# Editing a minibinder against a DUF4375 domain-containing protein

Target, from the Terrabacteria group: MLVMMKRKVFDSLDDAALESACVEPTLQRLHAGISPAVKSQVLAQLTAGQKAQFMFRVLYAHLGNSVVDFYCWVSYLLAEARTWSGVKGGLRYFGDDAMLRLLEETESFLEVRNRQGDAGWRDAFPQDLDDDAELLASVSRLNATFHEIAPATLRLIGRYIRNNPGEFVQFDDAP

Starting binder: MEEEIIRILARLIKRLRIFAIRNPKYRSIYSEMVGKFRIVTDIDSIDKVKKKLKELIDIMDDDDLFFFVLISGDDIEELFS

In silico complex, binder last:
């Protein structure tokens, strides 16, 4: 479902503000005490652009807190291959090569450490970082790069919306 | 069939583990749910697991619930429809 917006408001927002304005109405709909089944239906009604934006926002909310959260949530997502592919696909959709390279580097690093042949992916625990100084150092560097790049990802999404408004907004130009 | 419901519950419990690891708020309800799941034998015991799952969903922060629904929406819809 596209976001209703006045053309004058759309034109007045900078890239970061436009990104925010295009995702917040969907977040509010999902927040409004709607059952999990209805939340799934709302997500299914999103355009490809809206899904890509929403996916990054949900990812950022989890990865953006700490080194421990970055490690645990990326490791979890690697075990959820469909979702991980969707995250990377969304970054390709917006053309964010820097964040995509970071996620692929993180994937390659953790694959060597956590992939179990027949079992898939080993569960990641916060204590892994306490027990392995090399892991902590590598994940800390990757996490620092994530925080460096993430604001630019949000602005890139906003620029994409400005150049492709039909995937995100319905202009409310009615009399 | 009860076997399909048990498989769905097993998947959802596995997917919820990370949320309990990262947020202490969920740990008591998650642990109770896992304990009830270990002794599932019939429809009444399945219903007890579903009740704990609903209690957990009801307290989830919005970001966590959105993430869980993004991954598990089809299973949740089938379980509670």
């Amino acid at each position: 479902m596209l976001v209703m917006m006045k053309r004058k408001v759309f034109d007045s927002l900078d890239d970061a503000a436009l990104e925010s304005a295009c995702v917040e109405p969907t977040l509010q709909r999902l927040h409004a005490g709607i059952s999990p089944a209805v939340k799934s239906q709302v997500l299914a009604q999103l355009t490809a652009g809206q899904k890509a934006q929403f996916m990054f926002r949900v990812l950022y909310a989890h990865l953006g807190n700490s080194v421990v959260d970055f490690y645990c949530w990326v490791s979890y997502l690697l075990a959820e291959a469909r979702t991980w592919s969707g995250v990377k696909g969304g970054l390709r959709y917006f053309g964010d090569d820097a964040m995509l390279r970071l996620l692929e580097e993180t994937e390659s690093f953790l694959e060597v450490r956590n992939r179990q042949g027949d079992a898939g992916w080993r569960d990641a625990f916060p204590q892994d970082l306490d027990d392995d100084a090399e892991l902590l150092a590598s994940v800390s560097r990757l996490n620092a790069t994530f925080h460096e790049i993430a604001p630019a990802t949000l602005r890139l999404i906003g620029r994409y919306i400005r150049n492709n408004p039909g995937e995100f907004v319905q202009f409310d130009d009615a009399p | 069939m009860e076997e399909e419901i048990i498989r769905i519950l097993a998947r959802l419990i596995k997917r919820l583990r990370i949320f309990a690891i990262r947020n202490p708020k969920y740990r008591s309800i998650y642990s109770e749910m896992v304990g009830k799941f270990r002794i599932v034998t019939d429809i009444d015991s399945i219903d007890k697991v579903k009740k704990k799952l609903k209690e957990l969903i009801d307290i989830m922060d919005d970001d966590d619930l959105f993430f869980f629904v993004l991954i598990s929406g089809d299973d949740i819809e089938e379980l509670f429809s």

All structures and binding outcomes here are computational predictions, and none has been measured.

## D63N

The binder's Asp63 rests against the target's Ala61. What happens when Asn removes its charge?

Result: Predicted affinity holds steady, and the starting binder remains the working design. Asn keeps the Ala61 contact, so the charge appears dispensable here.

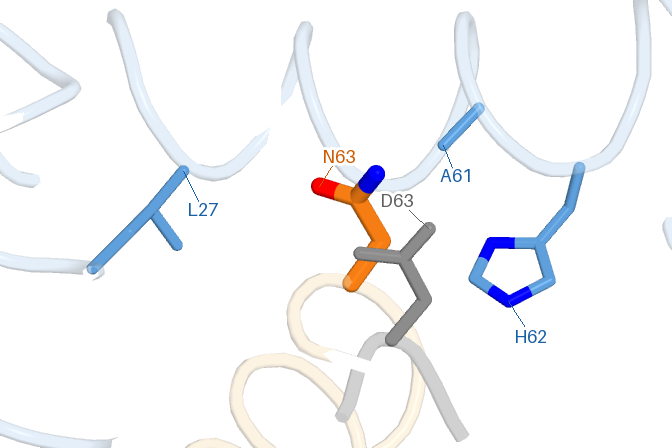
D63N near target Leu27, Ala61 and His62, with the old side chain gray, the new one orange and target residues blue. Throughout, dashed lines are the polar contacts of just the one model drawn; only those that persist from model to model count as bonds in the text.

## R22K

Binder Arg22 forms a salt bridge with the target's Asp69 and lies against Val68, Cys72 and Trp73. How does Lys compare?

Result: The mutant underperforms in silico and is dropped. Lys keeps the salt bridge but loses the other three neighbors, suggesting that charge alone is insufficient.

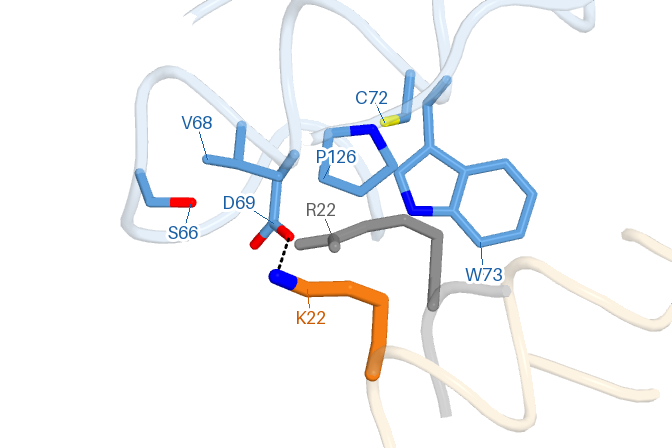
R22K beside target Val68, Asp69, Cys72 and Trp73.

## L70I

Binder Leu70 touches the target's Met55. What does its isomer Ile do?

Result: Predicted binding barely moves, so Leu stays. Ile adds target Phe54 and Val58, while binder Arg15 loses its salt bridge to target Glu80. Either hydrophobic shape seems acceptable.

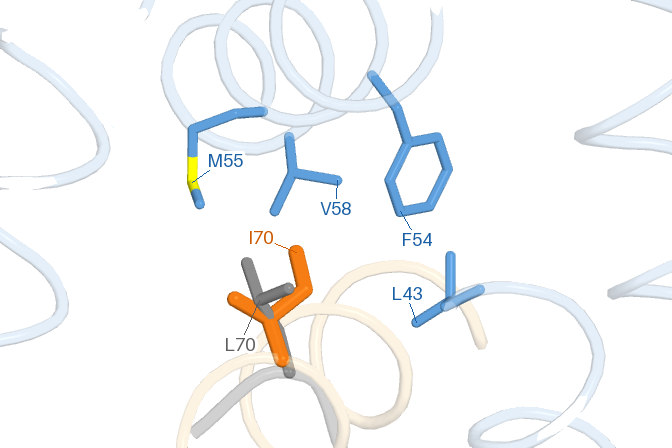
L70I among target Phe54, Met55 and Val58.

## R22D and D62W

Binder Arg22 pairs with target Asp69, and binder Asp62 hydrogen-bonds to target His31. What if they become Asp and Trp, respectively?

Result: The mutant is expected to be a weaker binder, and neither edit is kept. Asp22 touches target Trp73 but puts a negative charge near Asp69, while Trp62 trades His31 for target Leu27. Repulsion or the lost bonds could be responsible, and the two effects cannot be separated.

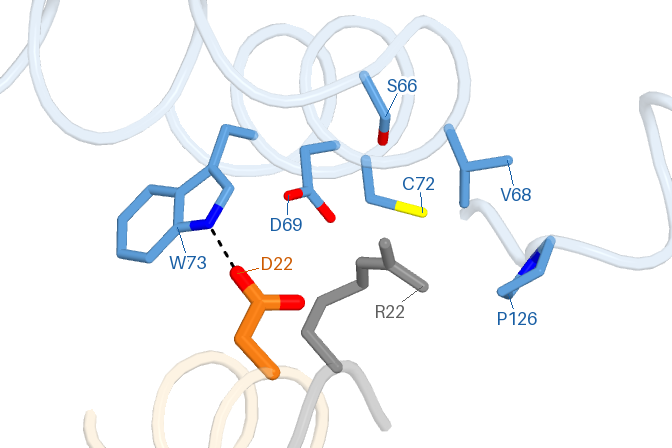
R22D beside target Asp69 and Trp73.

## F67L

Binder Phe67 sits among the target's Val58, His62, Trp73 and Leu77. How does the smaller Leu fare?

Result: This edit is predicted to boost binding and joins the working design. Leu touches the same four residues, so the contacts do not explain the gain. It may simply fit more comfortably than a rigid ring.

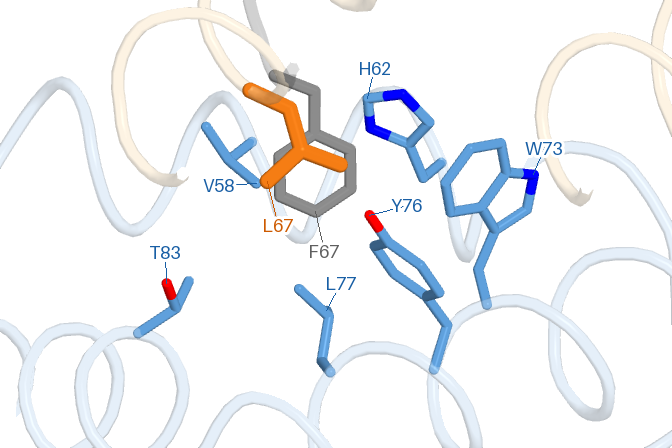
F67L among target Val58, His62, Trp73 and Leu77.

## R22V

Binder Arg22 still spans target Val68, Asp69, Cys72 and Trp73. What about short, nonpolar Val?

Result: Predicted affinity falls, and the edit is discarded. Of those four, Val touches only Trp73, probably because it lacks the reach to cover the patch.

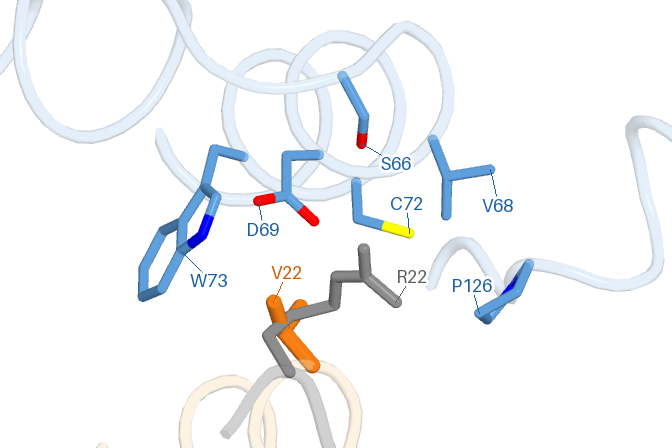
R22V near target Val68, Asp69, Cys72 and Trp73.

## R22M

Met is long, flexible and uncharged. What happens when it replaces binder Arg22, the salt-bridge partner of target Asp69?

Result: The mutant outperforms in silico and becomes the working design. Met forms no salt bridge, yet contacts target Val68, Asp69, Cys72 and Trp73. Taken with Lys and Val, this suggests that covering the largely nonpolar patch matters more than pairing charges.

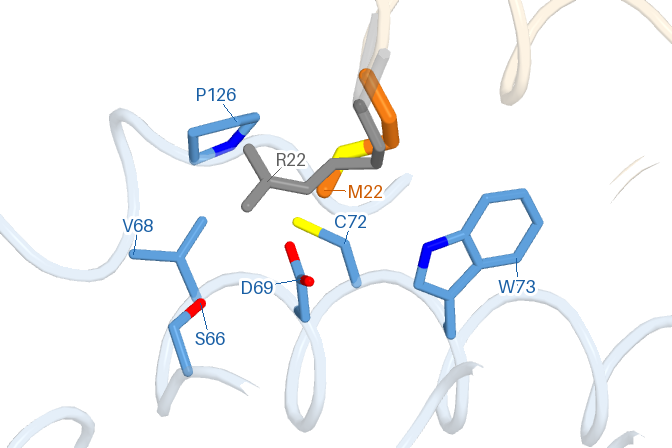
R22M beside target Val68, Asp69, Cys72 and Trp73.

## R15K

Binder Arg15 makes a backbone hydrogen bond to the target's Tyr76 and a salt bridge with Glu80. What changes with Lys?

Result: Predicted binding is about the same, and Arg stays. Lys preserves both interactions, so either positive side chain seems to serve.

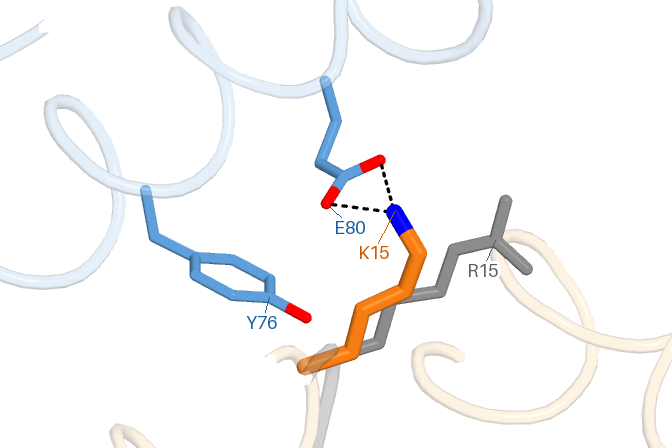
R15K beside target Tyr76 and Glu80.

## F66L

Binder Phe66 nestles against the target's Leu27, Leu30 and Phe54. What follows from swapping its ring for Leu?

Result: Predicted affinity stays level, and Phe is retained. Leu keeps Leu30 and Phe54 and exchanges Leu27 for target His31, which loses its hydrogen bond to binder Asp62. A ring appears optional.

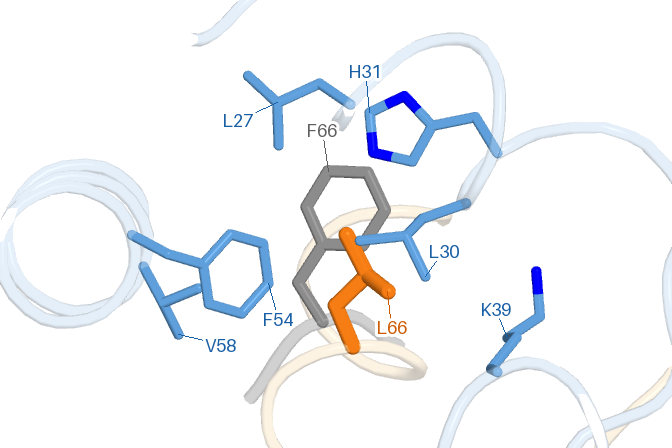
F66L among target Leu27, Leu30, His31 and Phe54.

## G73A

Binder Gly73 hydrogen-bonds through its backbone to the target's Ser40. What does Ala's added methyl group do?

Result: By the model, this mutant is less likely to bind, so Gly stays. Ala only grazes Ser40 and the hydrogen bond disappears, as does binder Arg17's salt bridge to target Asp123. The close approach may depend on glycine's small size or backbone freedom.

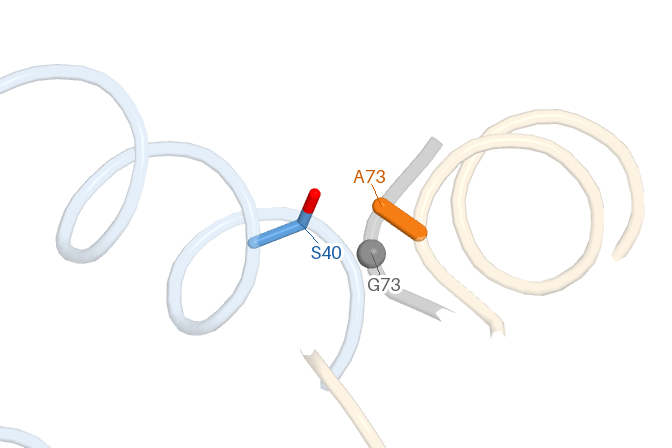
G73A beside target Ser40.

## F66Y

Binder Phe66 contacts target Leu27, Leu30 and Phe54. How does Tyr, with its extra hydroxyl, compare?

Result: Expected binding is essentially unchanged, as is the working design. Tyr keeps all three contacts and adds a hydrogen bond to Leu27's backbone. That bond may only repay the cost of taking the hydroxyl out of water.

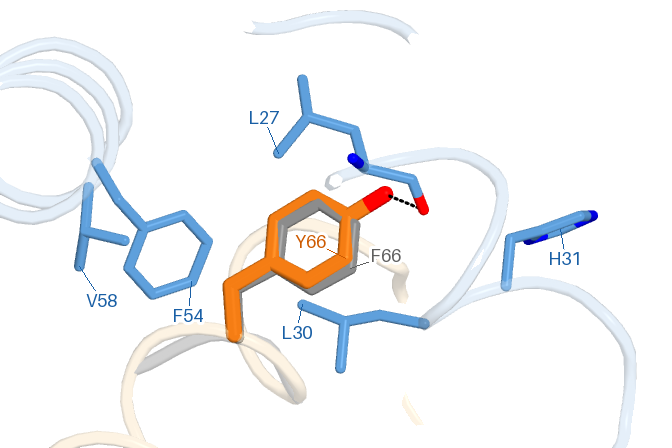
F66Y among target Leu27, Leu30 and Phe54.

## R15Y

Binder Arg15 bonds to target Tyr76 and Glu80. What happens with an aromatic Tyr in its place?

Result: The edit is predicted to diminish binding and is left out. The backbone hydrogen bond survives, but Tyr merely leans on Glu80. Since Lys is tolerated, the missing positive charge is a likely cause.

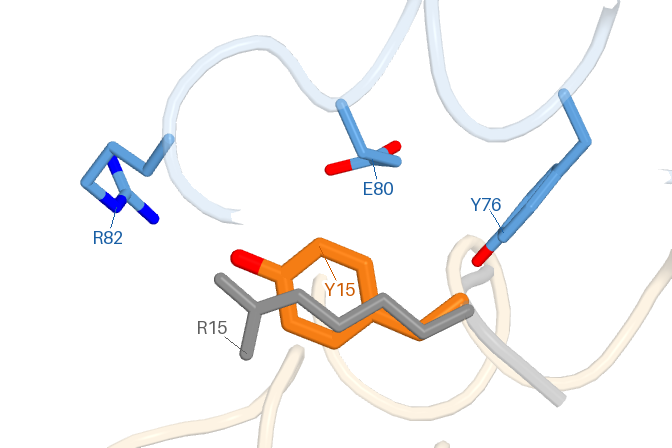
R15Y near target Tyr76, Glu80 and Arg82.

## K54V and I71V

Binder Lys54 has no consistent target contact, while binder Ile71 touches the target's Tyr76, Glu80 and Thr83. What if both become Val?

Result: Predicted affinity rises, and both edits enter the working design. Val54 just brushes target Pro36. Val71 keeps Glu80 and Thr83 but gives up Tyr76, which binder Leu67 now touches. Trimming position 71 may let the helix settle better, but neither edit can be credited alone.

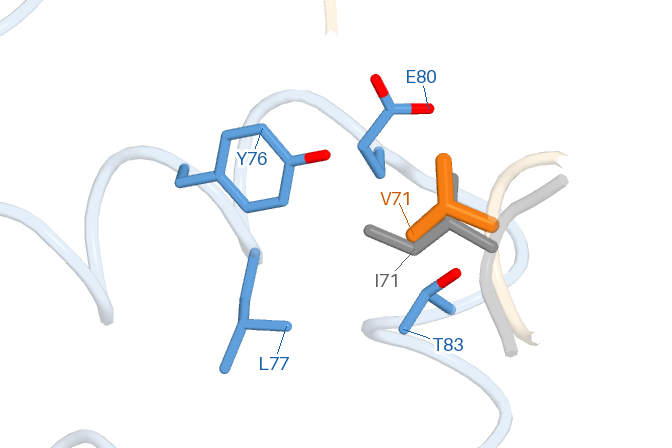
I71V near target Tyr76, Glu80 and Thr83.

## A10G

Binder Ala10 makes no lasting contact with the target. What does removing its methyl group do?

Result: Predicted binding shows no real change, and Ala stays. Gly also sits away from the target, which probably explains the indifference.

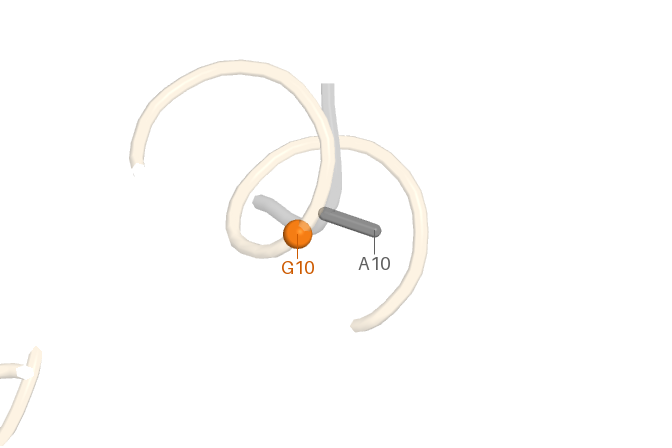
A10G, with no target residue near enough to draw.

## I21M and D74E

Binder Ile21 lies against the target's Phe125 and Pro126, and binder Asp74 skims target Arg82. How do the longer Met and Glu fare, respectively?

Result: The mutant performs comparably in silico, and neither edit is adopted. Met21 adds target Cys72 and Glu74 forms a salt bridge with Arg82, but binder Asp63 loses one with target Arg57. Gains and losses may cancel.

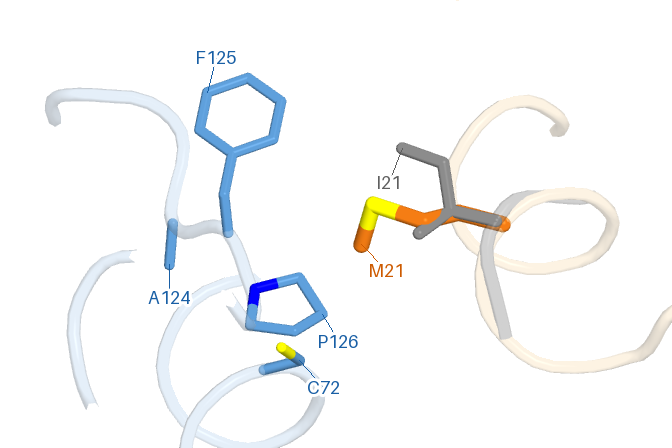
I21M near target Cys72, Phe125 and Pro126.

## The final design

The best design carries F67L, R22M, K54V and I71V, and is expected to be a far stronger binder than the starting one.

Final binder: MEEEIIRILARLIKRLRIFAIMNPKYRSIYSEMVGKFRIVTDIDSIDKVKKKLVELIDIMDDDDLFLFVLVSGDDIEELFS

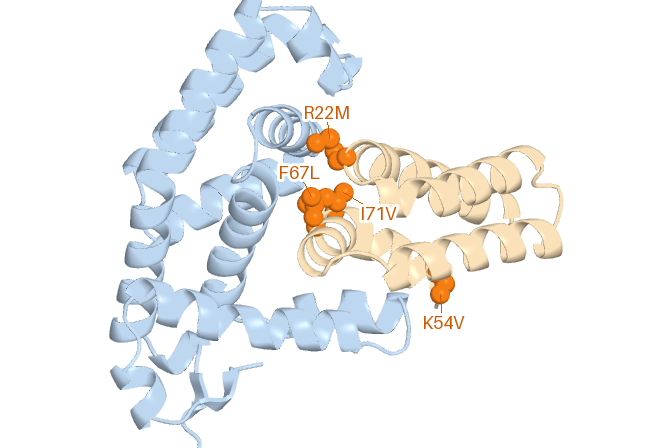
The final complex, with the target pale blue, the binder pale orange and the changed side chains as orange spheres.

## What this target wants

The predictions favor an interface carried by the binder's first and fourth helices. On the first, nonpolar residues at 18 and 19 cover target Trp73 and Tyr76, and position 21 meets Phe125 and Pro126. Position 22 does best with long, nonpolar Met. Position 15 favors Arg or Lys opposite target Glu80, while Arg17 pairs with target Asp123.

On the fourth helix, positions 65 to 67 and 69 to 71 supply hydrophobic contact. Leu is preferred to Phe at 67, Phe, Leu or Tyr suits 66, and Leu or Ile suits 70. Val at 71 is favored together with Val54. Nearby, binder Asp62 and Asp64 hydrogen-bond to target His31 and His62, respectively.

The model discourages Lys or Val at 22, Asp22 combined with Trp62, Tyr at 15, and even a methyl group in place of Gly73. An extra hydrogen bond or salt bridge is no guarantee of higher predicted affinity.